# A nanobody against a fruit fly Myb/SANT-like protein

The target is Myb/SANT-like DNA-binding domain-containing protein 1 from the Tephritidae, a family of fruit flies. The sequence may represent a single domain.

Target: MDAGKEKRKKRSQWHKEEVDLLLDLWEEKLPQLRGCKRNSHVYADMAVEMATRGFVFSANEIQVKIHNLTNKYRDEKKIVGPSGGTPSAWGHYNKVHQILGATSPLTWKQ

Starting nanobody: EVQLVESGGGLVQAGGSLRLSCVASGITISDNQLAWYRQPPGNERDWVATIYEDLTYYADSVKGRFTVSRDNAKNTLYLQMNSLEPEDTATYYCWDRDNNIWGQGTLVTVSS

The two are predicted to dock like this:
């Protein structure tokens, strides 16, 4: 049954340049993503900005990618540990840490 | 032997029109995200237009003048360029984003 399974090409993985731009936009839009009860328009804005570089993704594809990057970061952070001992082998760890981990310098040690 | 081959470039006077073609072989480009880029002499490659499914996207500099389309039966991507200006002078490349394959380019020269 292999011949009848599918003929449609799967969408390729995100290229490095696409992820790099997404990470820059994510950092720029982070206050909006955290400050709004409804943030679907922020993902749509990111999709529009990606498209100005010829990188066309739906708002849903953007949201899913960010969710997956967030989950990957959380898993890698468990391995790296609180003190940042062993560096992550994941190439985007440092940039995602800059986005997600840099939000608590004013948090009191409670 | 997967390749994309552009054609239709040439010398045209300002205000004129050209239609570029990008023919794919060794792959099917229907449903893929396809784009045109251009590289002006001595400059970096710039995005021009993208087609994905039923949707088209254009750089601001070409919006309203250029139209991207495809003919899946001919496995061909097109760029209709109208109201050409000297700043449109460049080598034009097609790109199949999903396979990450570039064509060899076709030169467009727009003279005053």
């Amino acid at each position: 049954m292999d011949a009848g399974k599918e003929k449609r090409k799967k969408r390729s993985q995100w290229h490095k340049e696409e992820v790099d731009l997404l990470l820059d936009l994510w950092e720029e839009k982070l206050p909006q993503l955290r400050g709004c009860k409804r943030n679907s328009h922020v993902y749509a804005d990111m999709a529009v900005e990606m498209a100005t570089r010829g990188f066309v993704f739906s708002a849903n594809e953007i949201q899913v990618k960010i969710h997956n990057l967030t989950n990957k970061y959380r898993d890698e952070k468990k391995i790296v540990g609180p003190s940042g001992g062993t560096p992550s082998a994941w190439g985007h760890y440092n940039k995602v840490h800059q986005i997600l981990g840099a939000t608590s310098p004013l948090t009191w040690k409670q | 032997e997967v390749q994309l081959v552009e054609s239709g470039g040439g010398l045209v006077q300002a205000g004129g029109s050209l239609r570029l073609s990008c023919v794919a072989s060794g792959i099917t480009i229907s449903d893929n995200q396809l784009a045109w880029y251009r590289q002006p002499p001595g400059n970096e490659r710039d995005w021009v237009a993208t087609i994905y499914e039923d949707l088209t996207y254009y750089a601001d500099s070409v919006k309203g003048r250029f139209t991207v389309s495809r003919d899946n039966a001919k496995n061909t991507l097109y760029l209709q360029m109208n109201s050409l200006e000297p700043e449109d002078t460049a080598t034009y490349y097609c790109w199949d984003r999903d396979n990450n394959i570039w064509g060899q380019g076709t030169l467009v020269t727009v003279s005053s």

Numbering is sequential along each chain and follows no antibody scheme. The site combines two stretches of the target. One supplies helical Lys7, Lys10, Arg11 and Glu18, with Gln13, Trp14 and His15 in a loop. The other runs from helical Ala51, Thr52 and Arg53 into a loop of Gly54, Phe55, Val56 and Phe57.

All structures and binding outcomes here are computational estimates, and none has been measured. Each mutant is built on and compared with the reference, the best design so far, initially the starting nanobody.

## Asn32→Glu and Arg97→Thr

Binder Asn32, in CDR1, has no steady partner. Arg97, in CDR3, forms a salt bridge with target Glu18, hydrogen-bonds to His15 and the Gln13 backbone, and lies against His15 and Phe57. The predicted effect on affinity is detrimental. The mutant has no reliable pose, plausibly because threonine lacks arginine's reach and charge, though Glu32 may contribute.

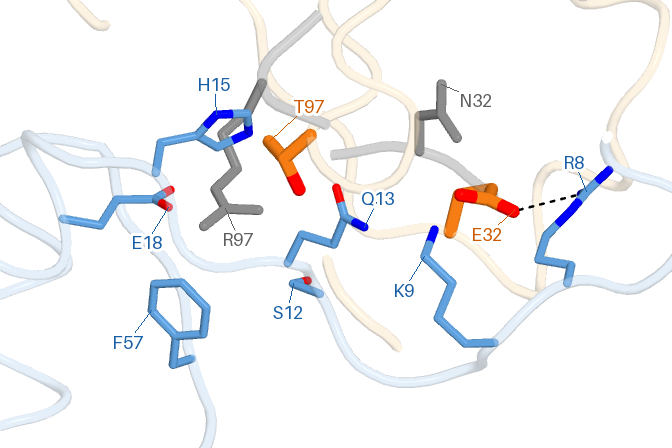
Arg97→Thr and Asn32→Glu, with old side chains gray, new ones orange, and target residues including Gln13, His15, Glu18 and Phe57 blue. In every panel, a dashed line is a polar contact in that particular model; the text goes by what most predictions agree on, which may be fewer bonds.

## Thr50→Glu and Asp98→Gly

Binder Thr50, in CDR2, rests against target Val56, while Asp98, in CDR3, grazes target Arg11. These substitutions are expected to weaken the complex. No dependable pose emerges. Glutamate may fit poorly beside a nonpolar valine, and glycine may loosen CDR3.

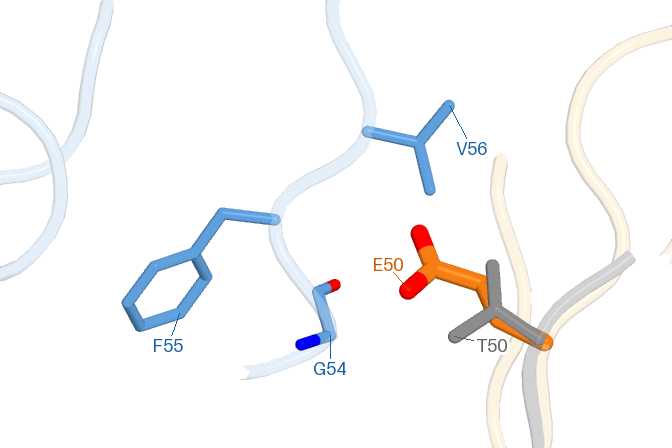
Thr50→Glu, superposed on the reference pose, near target Gly54, Phe55 and Val56.

## Arg97→Asn and Asn100→Arg

Both original CDR3 residues contact target His15, and Arg97 also pairs with target Glu18. Predicted binding decreases, and the nanobody's placement becomes uncertain. An arginine further along the loop apparently cannot stand in for Arg97.

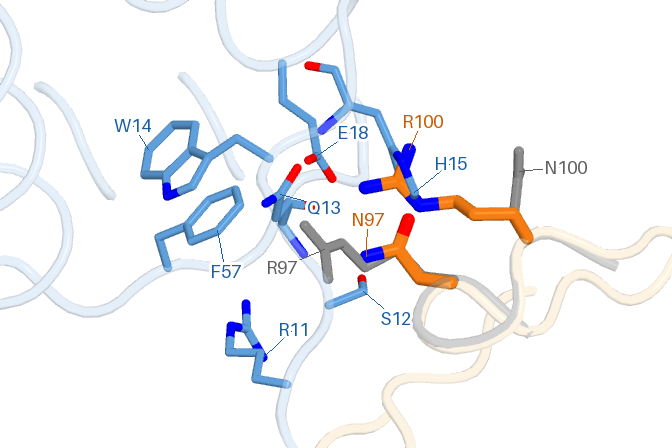
Arg97→Asn and Asn100→Arg, superposed on the reference pose, near target His15, Glu18 and Phe57.

## Tyr52→Trp and Tyr57→Trp

In CDR2, Tyr52 brushes target Val56, and Tyr57 covers target Ala51 and Val56. No appreciable effect on affinity is expected, so the reference stays. Trp52 now leans on target Arg11, while Trp57 keeps Val56 but loses Ala51. The gain and loss may cancel.

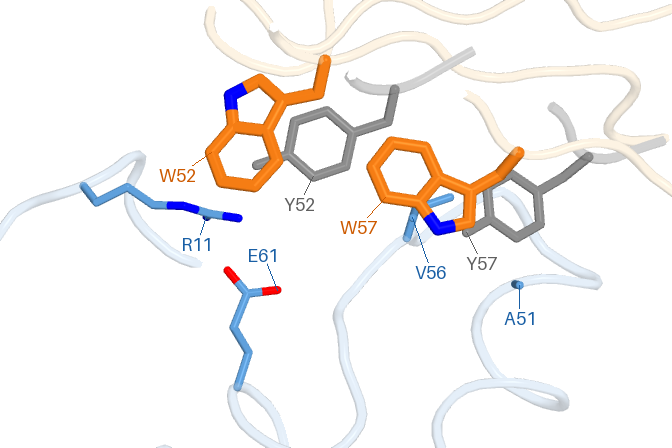
Tyr52→Trp and Tyr57→Trp with target Arg11, Ala51, Val56 and Glu61.

## Thr28→Trp and Arg97→Val

Binder Thr28, in CDR1, makes no lasting contact, whereas Arg97 spans both stretches of the site. The pair is predicted to weaken the complex, and no pose is convincing. Valine cannot pair with target Glu18, a likely cost, although the tryptophan's share is unknown.

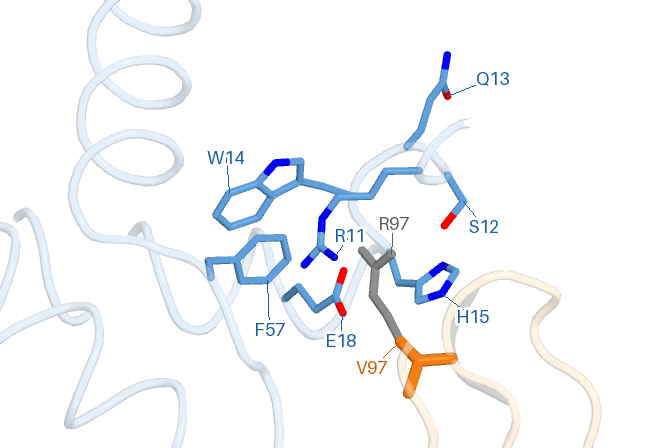
Arg97→Val, overlaid on the reference pose, with target Gln13, His15, Glu18 and Phe57.

## Tyr57→Arg and Arg97→Ser

Binder Tyr57 lies on target Ala51 and Val56, and binder Arg97 on target His15 and Phe57. The computed change in binding is a decrease, with no settled pose. Serine probably falls short of arginine's partners, while Arg57 would bring charge to a nonpolar patch.

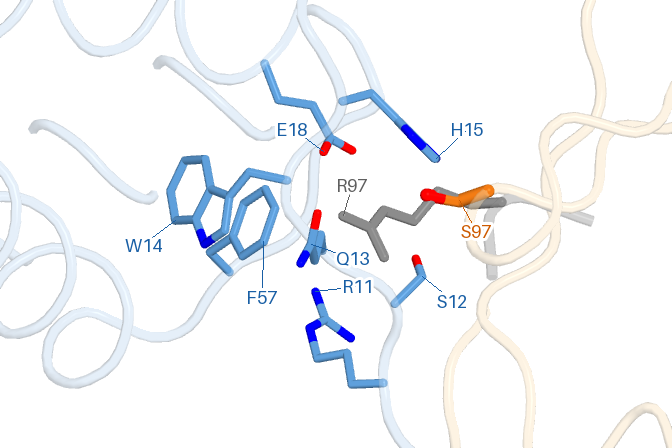
Arg97→Ser, overlaid on the reference pose, near target His15, Glu18 and Phe57.

## Tyr57→Asn and Arg97→Tyr

These substitutions replace the ring over target Ala51 and Val56 and the arginine paired with target Glu18. The modelled effect on affinity is detrimental, and the bound arrangement is unresolved. Bulk alone may not suffice at binder position 97, though losing the Tyr57 ring confounds that reading.

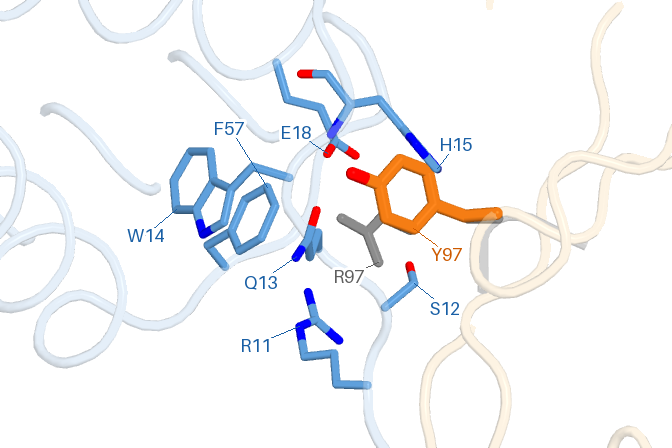
Arg97→Tyr, superposed on the reference pose, near target Gln13, His15, Glu18 and Phe57.

## Asn32→Asp and Asn100→Asp

Binder Asn32 has no regular contact, and Asn100 sits against target His15. The pair is expected to strengthen the complex greatly, and this mutant becomes the reference.

Asp32 still lacks a steady partner, Asp100 stays against His15, and binder Asn99 gains a hydrogen bond to target Lys10. Aspartate keeps asparagine's size while adding negative charge, which probably complements the target's lysine- and arginine-rich stretch. Neither substitution can be credited alone.

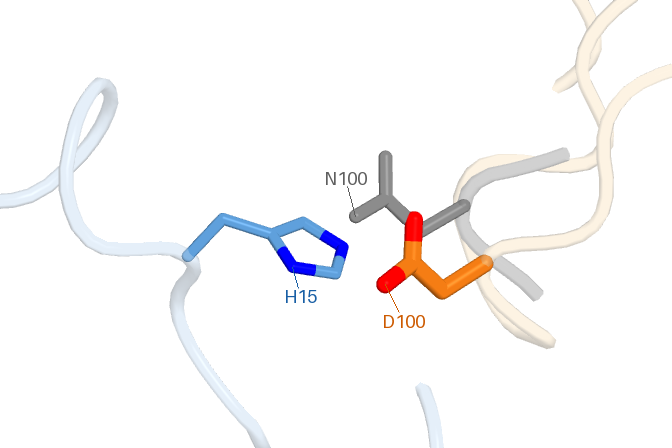
Asn100→Asp beside target His15.

## Thr50→His and Asp98→Gln

In the new reference, binder Thr50 hydrogen-bonds to the target's Gly54 backbone and touches Val56, while Asp98 lies against target Arg11. Predicted binding falls sharply, leaving no trustworthy pose. Histidine may crowd the backbone that threonine fits, and glutamine removes a negative charge beside arginine.

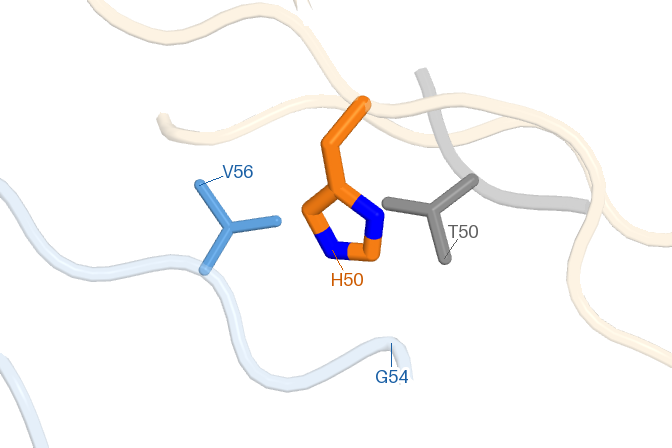
Thr50→His with target Gly54 and Val56.

## Leu55→Ser and Tyr57→His

In CDR2, Leu55 has no stable contact, and Tyr57 covers target Ala51 and Val56. The predicted effect on affinity is beneficial, and both substitutions join the aspartates in the reference.

His57 keeps the same partners, and Ser55 only skims Val56, so these contacts do not explain the gain. A smaller ring or a more polar loop might let the nanobody settle better.

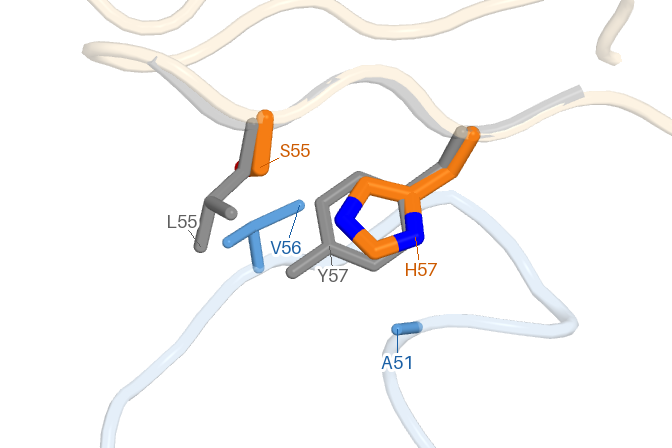
Tyr57→His and Leu55→Ser with target Ala51 and Val56.

## Thr50→Arg and Asp98→Tyr

Binder Thr50 bonds to the target's Gly54 backbone, and Asp98 now forms a salt bridge with target Arg11. The substitutions are expected to weaken the complex severely. The mutant cannot be placed reliably. Tyrosine cannot supply the salt bridge, and arginine is probably too long for threonine's space.

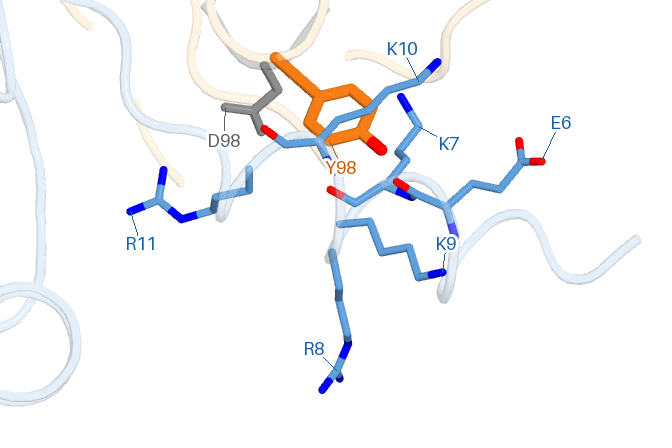
Asp98→Tyr, overlaid on the reference pose, with target Glu6 through Arg11.

## Asp32→Tyr and Tyr52→Asn

In this reference, binder Asp32 forms a salt bridge with target Lys7. Tyr52 hydrogen-bonds to target Arg11 and rests against it and Val56. Computed binding shows a large decrease.

Tyr32 lies against target Lys9 instead, and Asn52 scarcely reaches Val56. Binder Trp47 loses target Thr52, while Thr50 and Arg97 lose their bonds to the target backbone at Gly54 and Arg11, respectively. The disturbance seems to spread across the interface.

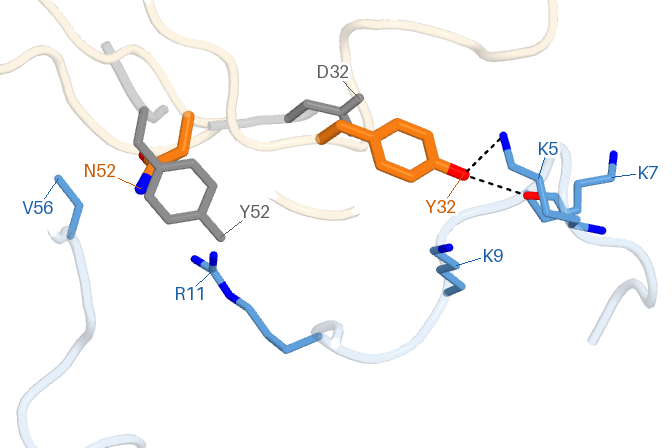
Asp32→Tyr and Tyr52→Asn with target Lys7, Lys9, Arg11 and Val56.

## Tyr52→Asp and Asp100→Asn

Binder Tyr52 links target Arg11 and Val56, and Asp100 adjoins target His15. The expected effect on affinity is detrimental. Asp52 forms a salt bridge with Arg11 but leaves Val56, while Asn100 retains His15. The new ion pair apparently cannot repay the lost ring, the lost charge at position 100, or both.

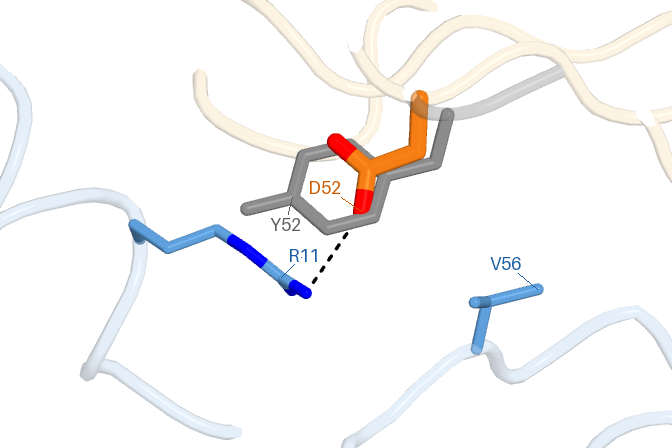
Tyr52→Asp with target Arg11 and Val56.

## Ser55→Arg and Asp100→Asn

Binder Ser55 lightly brushes target Val56, and Asp100 contacts target His15. This pair is predicted to weaken the complex. Both contacts persist, and binder Trp95 even gains target Phe55, so contacts do not account for the decline. A more positive nanobody may be less suited to this basic site.

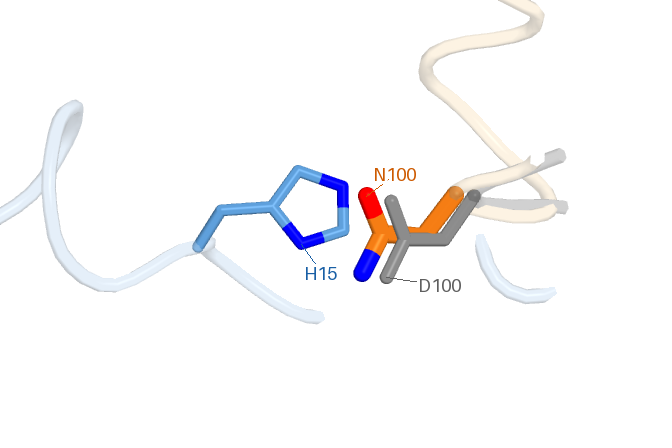
Asp100→Asn beside target His15.

## Trp95→Lys and Asp100→Gln

Trp95 and Asp100, both in CDR3, rest against target His15. Modelled binding drops steeply, and no clear pose remains. Losing the broad indole surface and making the loop more positive are both plausible causes.

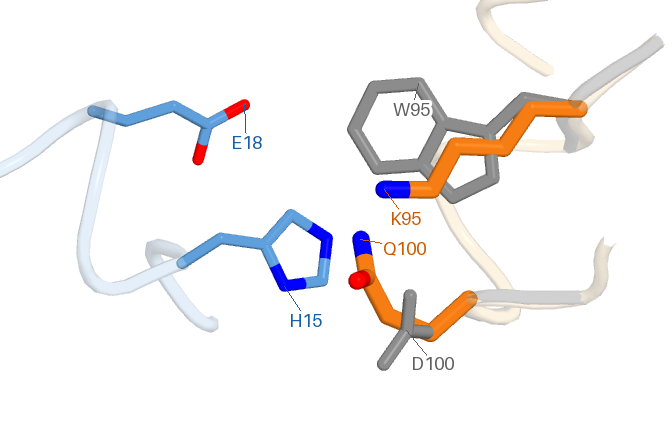
Asp100→Gln and Trp95→Lys, superposed on the reference pose, with target His15 and Glu18.

## Asp98→Phe and Asp100→Arg

Binder Asp98 pairs with target Arg11, and Asp100 touches target His15. The predicted effect on affinity is strongly detrimental. The pose is uncertain, but removing one negative charge and reversing another probably spoils CDR3's attraction to the target's basic stretch.

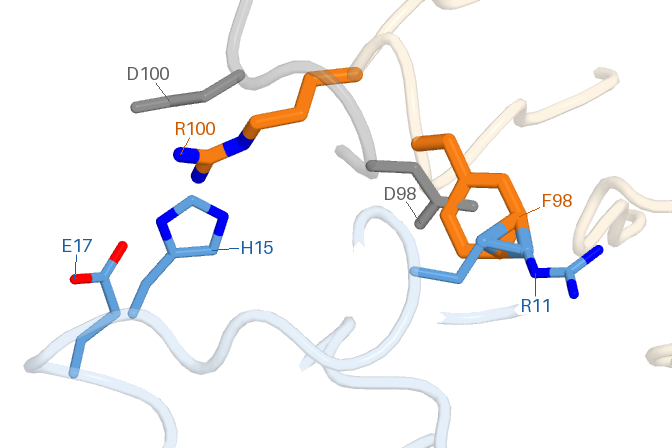
Asp98→Phe and Asp100→Arg with target Arg11, His15 and Glu17.

## Tyr52→Gln and Arg97→Glu

Binder Tyr52 contacts target Arg11 and Val56. Arg97 retains its original partners and also bonds to the Arg11 backbone, despite their like charges. The substitutions are expected to weaken the complex greatly.

The nanobody adopts a different pose, in which Gln52 has no steady partner and Glu97 just reaches target Asn39. Glutamate would probably repel target Glu18 in the former pose, suggesting that negative charge helps only where the surroundings suit it.

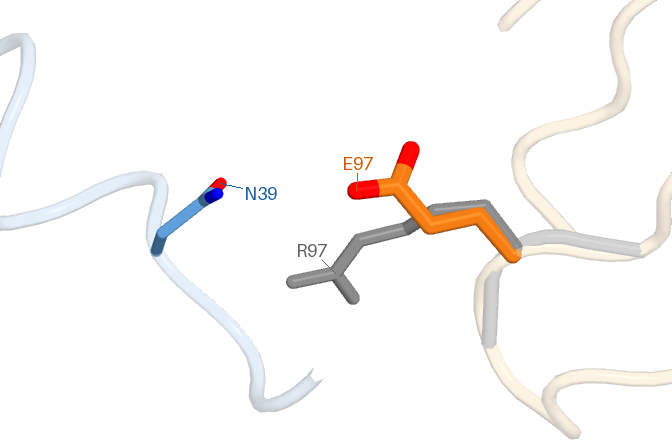
Arg97→Glu near target Asn39, with the reference nanobody laid onto the new pose.

## Thr28→Leu and Asp32→Val

Both CDR1 residues hold target Lys7, Thr28 through a backbone hydrogen bond and Asp32 through a salt bridge. The predicted change in binding is a large decrease. Neither replacement keeps a steady contact. Valine cannot pair with lysine, and the loss of the backbone bond suggests that the loop or the lysine shifts.

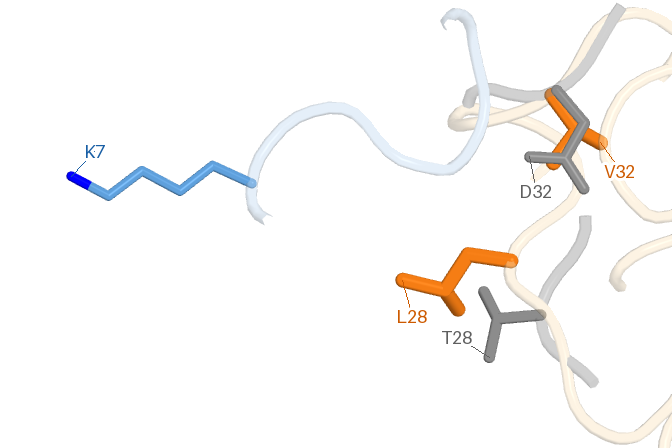
Thr28→Leu and Asp32→Val with target Lys7.

## Tyr52→Arg and Asp100→Thr

Binder Tyr52 lies against target Arg11 and Val56, and Asp100 against target His15. The computed effect on affinity is detrimental.

Arg52 touches Val56, bonds to its backbone and pairs with target Glu61. Binder Glu53 gains a salt bridge to Arg11, and Arg97 no longer sits close to that like charge. Thr100, however, hardly meets His15. The lost ring, looser histidine contact or more positive charge may outweigh the gains.

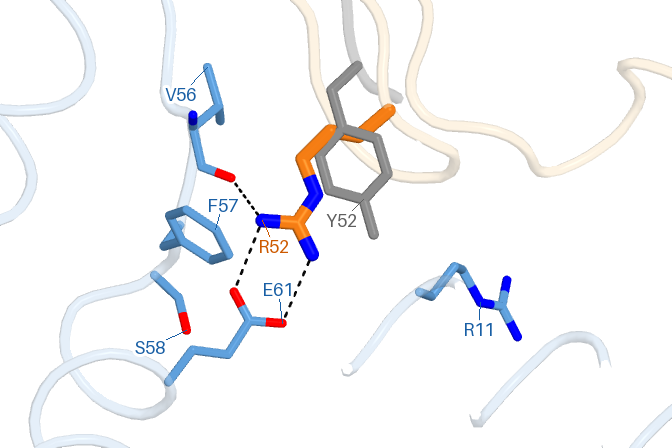
Tyr52→Arg with target Arg11, Val56 and Glu61.

## The resulting nanobody

The best design carries Asn32→Asp, Leu55→Ser, Tyr57→His and Asn100→Asp. Its predicted binding is far better than that of the starting nanobody, and its interface is modelled with moderate confidence.

Final nanobody: EVQLVESGGGLVQAGGSLRLSCVASGITISDDQLAWYRQPPGNERDWVATIYEDSTHYADSVKGRFTVSRDNAKNTLYLQMNSLEPEDTATYYCWDRDNDIWGQGTLVTVSS

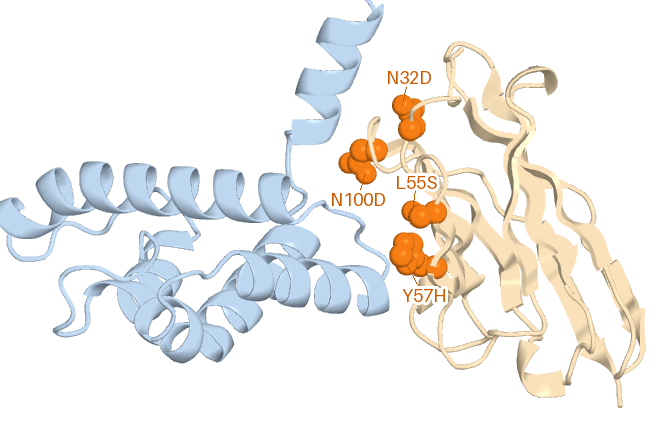
The final complex, with the target pale blue, the nanobody pale orange, and side chains that differ from the start as orange spheres.

## What the target favors

The predictions favor acidic binder residues around a retained Arg97: Asp32 facing target Lys7, Asp98 facing Arg11, and Asp100 beside His15. Position 97 appears to need a long, positive side chain that reaches target Glu18 while lying against His15 and Phe57. Binder Trp95 adds an aromatic surface at that histidine, and Asn99 bonds to target Lys10.

Along the second stretch, they favor a small, polar Thr50 at the target's Gly54 backbone and an aromatic residue at binder position 52, where tyrosine spans target Arg11 and Val56. A ring also suits binder position 57, with histidine alongside Ser55 faring best. Binder Gln33 at target Val56 and framework Trp47 at target Thr52 through Gly54 support the interface but are never varied.

Because substitutions come in pairs, these preferences are inferences. The predictions argue against replacing Arg97, enlarging Thr50, removing the rings at binder positions 52 and 95, or exchanging the interface aspartates for neutral or positive residues.